Client: The target is a DOMON-like domain-containing protein from Synechococcales: MGRHPVMVRQVCPLIPFDHAQCPAVFATAEFVWTEDAALELSFSLGPKLAESCVDGLLFNSTKEENTSQRQDNLWKHTCFEAFLARPGDEGYWEVNIAPNGDWNLYQFSSYRTGGMAEPLAEPPEVHFSFERVGCRCTIQIPLQPWWPHAEIPEIALSMVLEDRSKCLSYWALSHPADKPDFHDRRGFLRW

The starting nanobody is: QVQLVESGGGMVQPGGSLRLSCAASGFTFSRAVMAWVRRAPGKGPEWVSTIGAISGTAYYADSVKGRFTISRDNAKNTLYLQMNSLKPEDTALYYCARSAGGVIVDTVEGFKYWGQGTQVTVSS

Structure prediction before any mutation:
């Protein structure tokens, strides 16, 4: 499959909602948009301190058979997320990806309204790997036919990280609300 | 039913090249994550390379990086492995494999469907 020229490439830090009670990691997200409406995401974690590492976090392995299942409630564990909205529309889609390749895609008609599984969604391709001192999750999201326009989405990128104590932390481009709320449209990037 | 048929193996001298092909049927090839796995004489299977369906991103075992190139032709439902700079340790039965689901897999345990294999022999 040939790839059209990159229209947008952006690397963004993800910040924790609660800086005082979060893992000691740096988190970044990258997205790439091409003319053929392909969406590539990359989430990276690295330690903030020389002695620390990401092994204090819980991940699912992606090396097992049948680890690419469409599942609800992935955000109850470590989960990579993207939100896509057409400019000017109140509706949006939420993409959830677990490190083991489990996934879901929801369509909302407006802020937290609807949230039904998108029937036209196709499974993403997921590559999760540990690196020397961190980890990386690269995701290829098929957009056709549920995103039929070549229009660049308004996009939010986020993740939920579960630690060994089963505590969750919430990481996003920004946190405009006074509680963790990845659905807040004020946190979406616009082009 | 899933069918994977490898071809293109043979005998070649060290430093030589071969191109393996895998004809696929019984599934939507253009949406499948595909791989090559090999088994050397007297050894267990070893992952060689995986190629994604959406972007065509390729991944390689360290032992073959820079020498082997995996590719696919979705119009022909065919997977390829171009093998250059072949070494005696590349001697093996090479299998075409399909991953379960959309996960990029770099171990043999992640592959559900295998072909019958094509023999590659590298010797003087």
């Amino acid at each position: 499959m040939g790839r059209h020229p990159v229209m947008v490439r952006q690397v963004c830090p993800l910040i924790p909602f609660d800086h005082a009670q979060c893992p000691a990691v740096f988190a970044t997200a990258e997205f790439v948009w091409t003319e053929d409406a392909a969406l590539e995401l990359s989430f990276s974690l690295g330690p903030k301190l020389a002695e620390s590492c990401v092994d204090g976090l819980l991940f699912n392995s992606t090396k097992e058979e049948n680890t690419s299942q469409r599942q609800d409630n992935l955000w109850k564990h470590t989960c990579f997320e993207a939100f896509l909205a057409r400019p000017g529309d109140e509706g949006y889609w939420e993409v959830n990806i677990a490190p083991n390749g489990d996934w879901n895609l929801y369509q909302f008609s407006s802020y937290r309204t609807g949230g039904m599984a998108e029937p036209l969604a196709e499974p993403p391709e997921v590559h999760f790997s540990f690196e020397r001192v961190g980890c990386r999750c690269t995701i290829q999201i098929p957009l056709q036919p549920w995103w039929p326009h070549a229009e660049i989405p308004e996009i939010a990128l986020s993740m939920v990280l579960e630690d060994r104590s089963k505590c969750l932390s919430y990481w996003a481009l920004s946190h405009p609300a006074d509680k963790p709320d990845f659905h807040d449209r004020r946190g979406f990037l616009r082009w | 039913q899933v069918q994977l048929v490898e071809s293109g193996g043979g005998m070649v001298q060290p430093g030589g090249s071969l191109r393996l092909s895998c004809a696929a049927s019984g599934f939507t090839f253009s949406r499948a994550v595909m791989a090559w796995v090999r088994r050397a004489p007297g050894k267990g299977p070893e992952w060689v390379s995986t190629i994604g369906a959406i972007s065509g991103t390729a991944y390689y075992a360290d032992s073959v990086k820079g020498r082997f190139t995996i590719s696919r032709d979705n119009a022909k439902n065919t997977l390829y492995l171009q093998m250059n700079s072949l070494k005696p340790e590349d001697t093996a039965l090479y299998y075409c494999a399909r991953s379960a689901g959309g996960v990029i897999v770099d171990t043999v345990e992640g592959f559900k469907y295998w072909g019958q294999g094509t023999q590659v022999t590298v010797s003087s």

Consultant: Every structure and binding outcome here is a computed prediction, with no experimental measurement behind it.

Client: Numbering each chain sequentially, the first candidate changes the nanobody's Val33 to Met and Asp106 to Phe. What happens?

Consultant: The pair is predicted to weaken binding. Val33, in CDR1, rests against the target's Glu125, while Asp106, in CDR3, has no lasting partner. The mutant cannot be placed reliably on the target, so the cause is unclear. The starting sequence remains the working design.

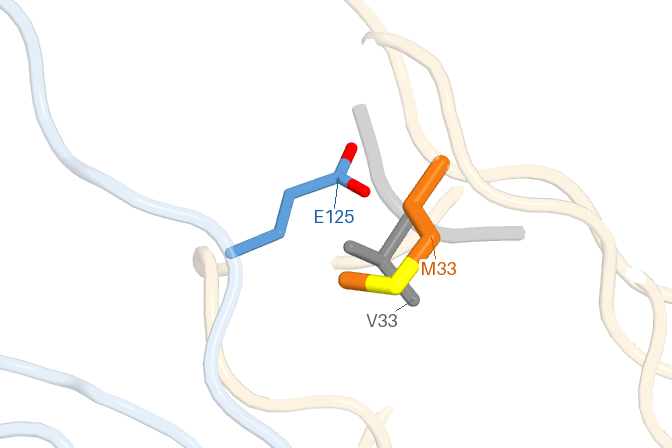
Val33 to Met beside target Glu125, with the old side chain gray, the new one orange and the target blue. These views use one predicted model apiece and draw its polar contacts as dashes; the text goes by what most predictions agree on, which may be fewer bonds.

Client: What about Ser55 to Asp with Val103 to Leu?

Consultant: These mutations are expected to hurt. Ser55 in CDR2 originally touches target Gln140, and Val103 in CDR3 touches target Ser68. No dependable arrangement emerges afterward. Aspartate may be unwelcome on this acidic surface, but leucine could also be responsible.

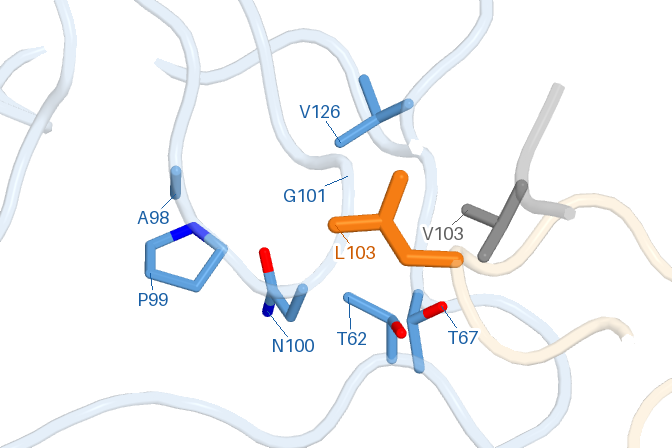
Val103 to Leu, overlaid on the earlier pose near target Thr67, Asn100 and Val126.

Client: And Gly102 to Ile with Ile104 to Gln?

Consultant: The predicted effect is negative. Both original CDR3 residues form backbone-to-backbone hydrogen bonds with target Val126, part of a strand, and Ile104 also packs against Val126 and neighboring His127. The mutant's position is uncertain, but polar glutamine plausibly shelters that pairing less well than isoleucine.

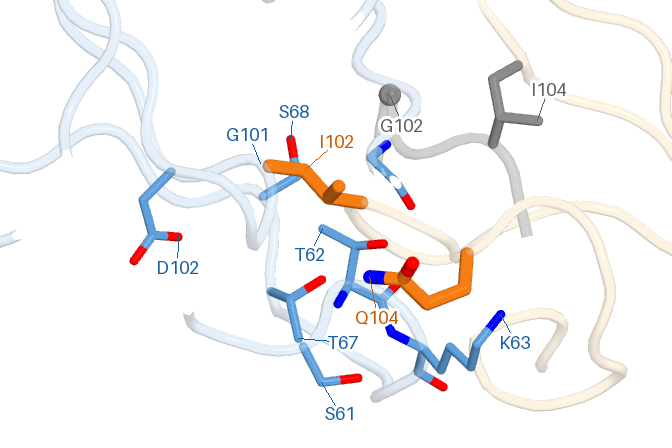
Gly102 to Ile and Ile104 to Gln, overlaid on the earlier pose near target Thr67, Ser68 and Phe128.

Client: How do Arg31 to His and Ile54 to Val fare?

Consultant: They are expected to reduce affinity. Arg31 in CDR1 forms a salt bridge with target Glu122. Ile54 in CDR2 lies against target Glu125, Gln140 and Pro142, its backbone bonding to Glu125. Histidine is mostly neutral and valine is shorter, so either could loosen the fit, though no trustworthy structure shows it.

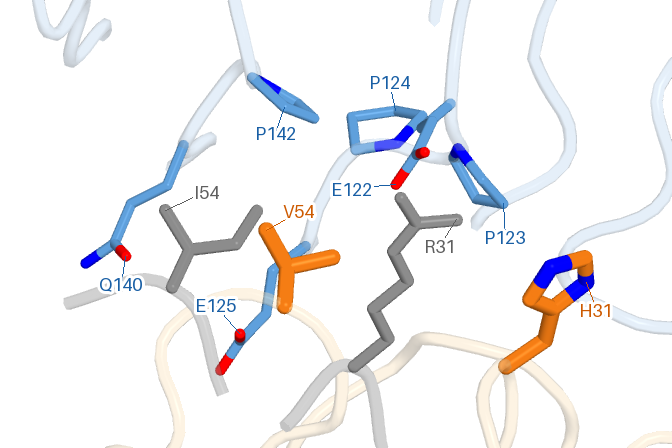
Ile54 to Val and Arg31 to His, with target Glu122, Glu125, Gln140 and Pro142.

Client: What comes of Thr57 to His, Gly102 to Tyr and Val105 to Tyr?

Consultant: Together they are predicted to be harmful. Of the original residues, only Gly102 engages the target steadily, through backbone bonds to its Ser68 and Val126. The new rings in CDR2 and CDR3 may be awkward to accommodate, but the complex is too uncertain to tell.

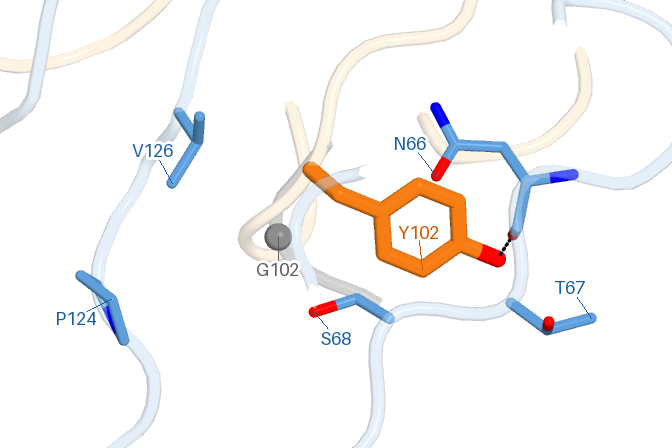
Gly102 to Tyr near target Asn66, Ser68, Pro124 and Val126.

Client: Suppose we take Ile54 to Asn, Tyr59 to Asn and Asp106 to Trp?

Consultant: Binding is predicted to weaken. In the working design, Ile54 covers the target patch around Pro142, and Tyr59, also in CDR2, leans on target His127. Small, polar asparagines probably replace those surfaces poorly. With no settled pose, tryptophan's part is unknown.

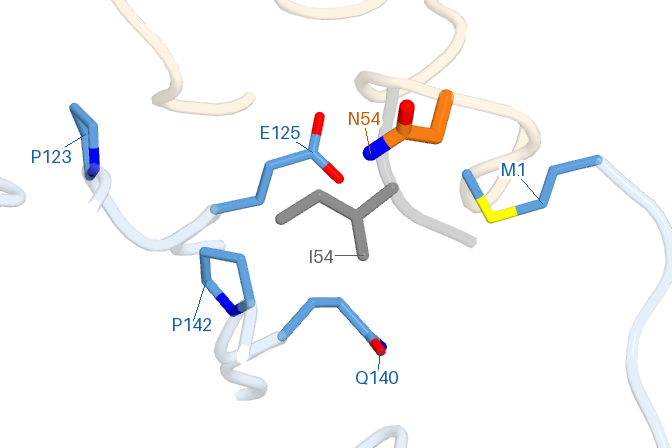
Ile54 to Asn, overlaid on the earlier pose near target Glu125, Gln140 and Pro142.

Client: What about Ala53 to Ser with Gly102 to Arg?

Consultant: This candidate is predicted to strengthen binding greatly, and it becomes the working design. Ser53 in CDR2 keeps the backbone bond to target Glu125 and adds another through its hydroxyl. Arg102 preserves glycine's backbone bonds while reaching further across the target: it forms a salt bridge with Glu122, bonds to the backbone of Pro123, and lies along Pro123 and Pro124.

Elsewhere, the nanobody's Ile104 gains contact with Glu125, while Ser55 and Val103 lose their packing against target Gln140 and Ser68. Both mutations offer hydrogen bond donors to an acidic stretch, a likely reason for the gain, though their shares cannot be separated here.

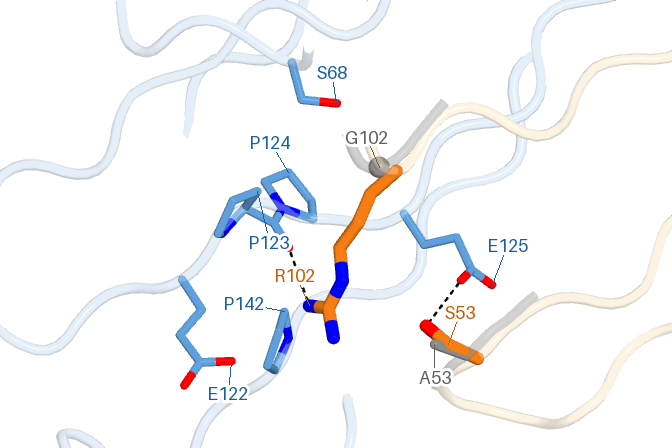
Gly102 to Arg and Ala53 to Ser, with target Glu122, Pro123, Pro124 and Glu125.

Client: From there, what do Gly101 to Asn and Lys112 to Tyr do?

Consultant: They are expected to reduce affinity sharply. The nanobody's Gly101 pairs backbone to backbone with target Asn66. Asparagine bonds through its side chain instead and touches target Ser68, while Arg102 loses target Pro124. Position 112 has no steady contact either way. Glycine may allow a CDR3 shape that asparagine disturbs.

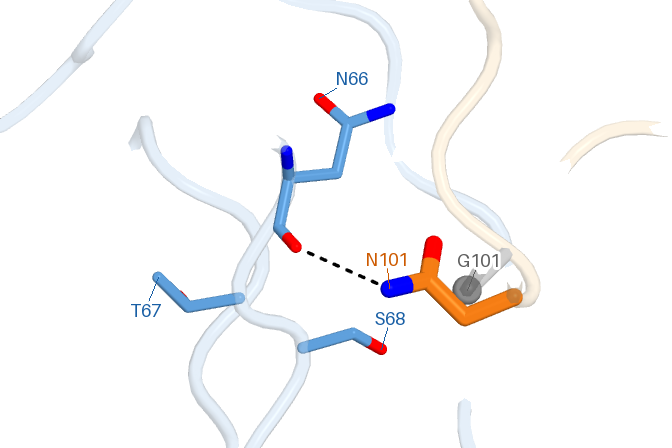
Gly101 to Asn beside target Asn66, Thr67 and Ser68.

Client: And Ser53 to Ala with Tyr59 to Trp?

Consultant: That combination is expected to hurt. Trp59 keeps the packing against target His127 and adds a hydrogen bond, but Ala53 gives up the hydroxyl bond to target Glu125, and Arg102 slips off target Pro124. This suggests the hydroxyl matters, although tryptophan could carry its own cost.

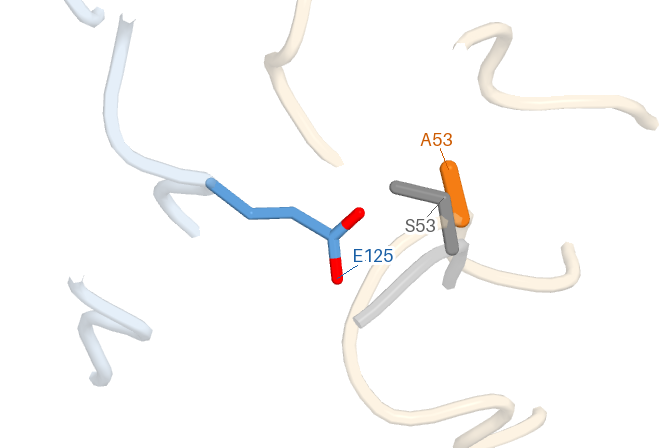
Ser53 to Ala beside target Glu125.

Client: How about Gly52 to Asn, Gly56 to Ala and Gly101 to Asp?

Consultant: The predicted effect is strongly negative. In CDR2, Gly52 only grazes target Glu125 and Gly56 has no regular partner; in CDR3, Gly101 bonds to target Asn66. The candidate finds no convincing placement. Replacing glycines may strain the loops, and aspartate brings negative charge toward target Glu65.

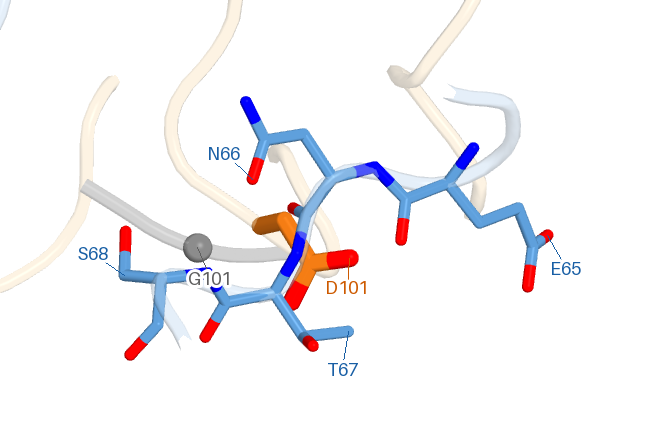
Gly101 to Asp, overlaid on the earlier pose near target Glu65, Asn66 and Ser68.

Client: What follows from Val33 to Ile, Ser55 to Leu and Asp106 to Glu?

Consultant: These are expected to enhance affinity, and all three enter the working design. Ser55 hardly reaches target Gln140, whereas leucine packs against the target's Arg3, Ala38, Glu40 and Gln140, with a backbone bond to Gln140. Glu106, longer than aspartate, hydrogen bonds to target His127. Ile33 retains valine's contact with target Glu125.

The nanobody's Thr57 also gains a bond to Gln140. Arg102 switches its salt bridge from target Glu122 to Glu125 and releases target Ser68 and Pro124. Longer reach at 55 and 106 plausibly helps, but no single mutation can take the credit.

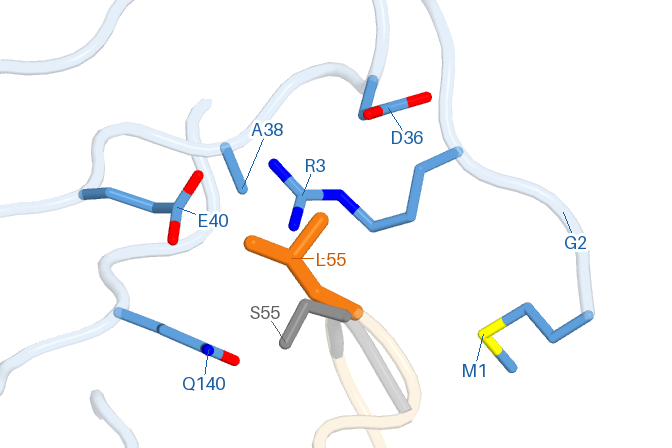
Ser55 to Leu among target Arg3, Ala38, Glu40 and Gln140.

Client: What about Gly52 to Met, Ile54 to Thr and Gly110 to Tyr?

Consultant: They are predicted to be very harmful. Both glycines just skim the target, Gly52 at Glu125 and CDR3's Gly110 at Glu65 and Asn66. Bulky replacements might crowd those spots, while threonine offers less nonpolar surface to target Pro142. Without a reliable complex, these remain guesses.

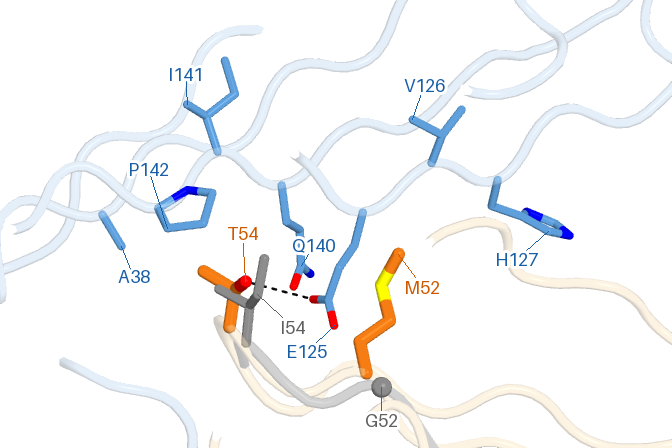
Ile54 to Thr and Gly52 to Met, with target Glu125, Gln140 and Pro142.

Client: And Ala58 to Pro with Val105 to Tyr?

Consultant: This pair is predicted to be harmless but brings no clear gain, so the working design stays as it is. Position 58 in CDR2 remains without a steady partner. Tyr105 in CDR3 settles against target Asn66, which valine only brushes, and Arg102 gains contact with target Ser68. However, Val103 loses its own contact with Asn66, so the changes may cancel.

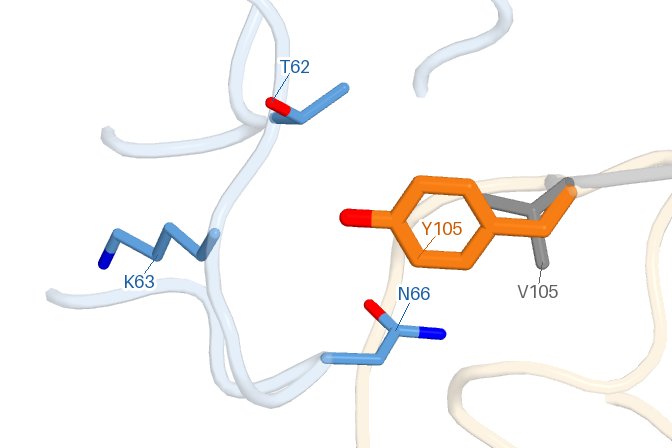
Val105 to Tyr near target Thr62, Lys63 and Asn66.

Client: How do Ile54 to Asn and Ile104 to Ser fare?

Consultant: A large loss of affinity is expected. These isoleucines supply nonpolar packing from separate loops, Ile54 against target Glu125, Gln140 and Pro142, and Ile104 against target Val126 and His127. Polar replacements probably undermine that packing, and no credible binding position emerges.

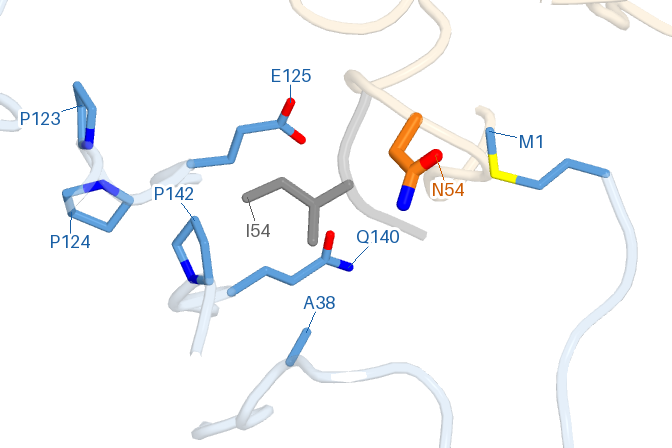
Ile54 to Asn, overlaid on the earlier pose near target Ala38, Glu125, Gln140 and Pro142.

Client: Suppose the mutations are Arg31 to Lys, Leu55 to Pro and Arg102 to Gln?

Consultant: They are predicted to weaken binding substantially. Lys31 keeps the salt bridge to target Glu122. Neutral Gln102 holds the backbone pairing with target Val126 but loses the salt bridge to Glu125. Pro55 trades leucine's contacts for one with target Gly2, and neighboring Ile54 lets go of target Glu125 and Pro142. Both the lost charge and a CDR2 distorted by proline could contribute.

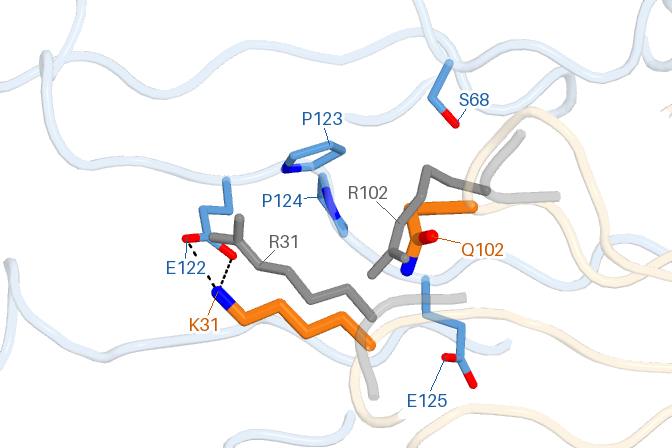
Arg102 to Gln and Arg31 to Lys, with target Ser68, Glu122, Pro123 and Glu125.

Client: What do Ser53 to Ala and Leu55 to Arg do?

Consultant: Their predicted effect is negative. Arg55 gains a salt bridge with target Asp36 and keeps hold of Gln140, but abandons the target's Arg3, Ala38 and Glu40. Target Glu125 loses both the Ser53 hydroxyl bond and the Arg102 salt bridge. The new charge pair apparently cannot cover those losses.

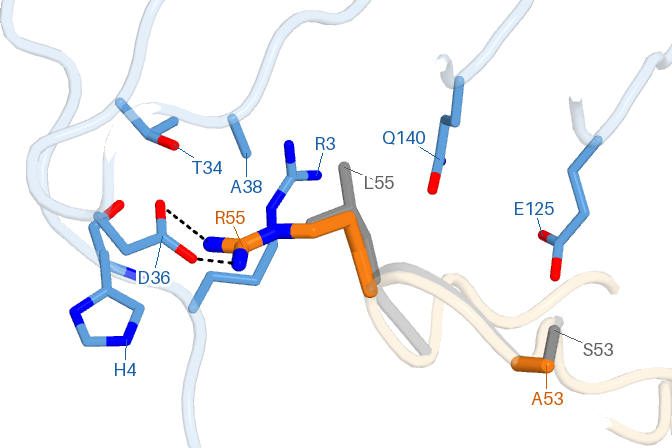
Leu55 to Arg and Ser53 to Ala, with target Arg3, Asp36, Glu125 and Gln140.

Client: And Gly52 to Ala, Arg102 to Leu and Ile104 to Leu?

Consultant: This candidate is expected to hurt considerably. Ala52 makes only glancing contact. Both leucines keep the backbone pairing with target Val126, and CDR3 even gains backbone bonds to target Asn66. Yet Leu102 cannot form the salt bridge with target Glu125, and Leu104 shifts its packing from Val126 to Glu125. Backbone bonds seem unable to substitute for side-chain charge and shape.

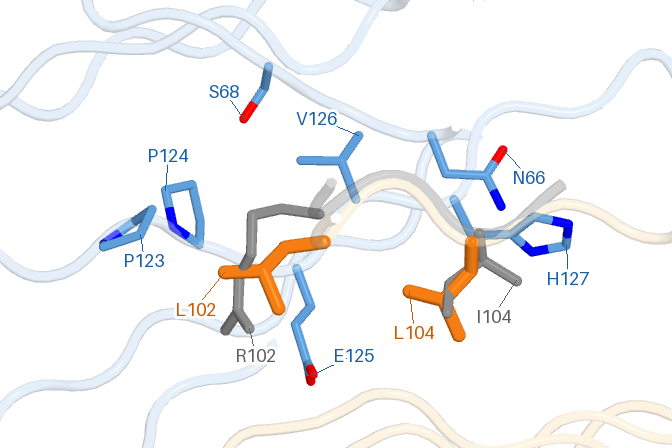
Arg102 to Leu and Ile104 to Leu, with target Asn66, Glu125, Val126 and His127.

Client: Which design comes out best overall?

Consultant: The working design carrying Val33 to Ile, Ala53 to Ser, Ser55 to Leu, Gly102 to Arg and Asp106 to Glu. It is predicted to bind far better than the start, with moderate confidence in the modelled interface.

Its sequence is: QVQLVESGGGMVQPGGSLRLSCAASGFTFSRAIMAWVRRAPGKGPEWVSTIGSILGTAYYADSVKGRFTISRDNAKNTLYLQMNSLKPEDTALYYCARSAGRVIVETVEGFKYWGQGTQVTVSS

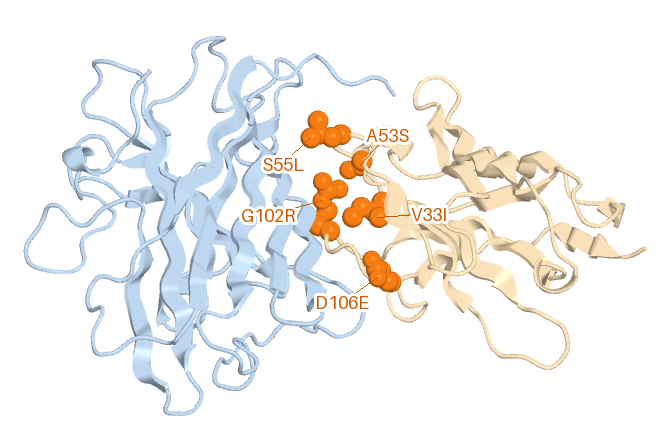
The final complex, with the target pale blue, the nanobody pale orange and side chains differing from the start as orange spheres.

Client: So what does this target want from a binder?

Consultant: The predictions favor gripping the target from Glu122 to His127 with backbone pairing, positive charge and nonpolar packing. Nanobody positions 102 and 104 pair with the backbone of target Val126, preferably as arginine and isoleucine. A positive residue at 31 meets target Glu122, while Arg102, the Ser53 hydroxyl and Ile33 surround target Glu125. Aliphatic Ile54 and Leu55 cover the patch around target Gln140, and aromatic Tyr59 and the hydrogen-bonding Glu106 engage target His127.

They disfavor polar replacements at 54 or 104, proline or charged residues at 55, losing the hydroxyl at 53 or the charge at 102, and replacing the nanobody's glycines at 52 and 101. Every candidate combines mutations, so these preferences are inferred from patterns across them.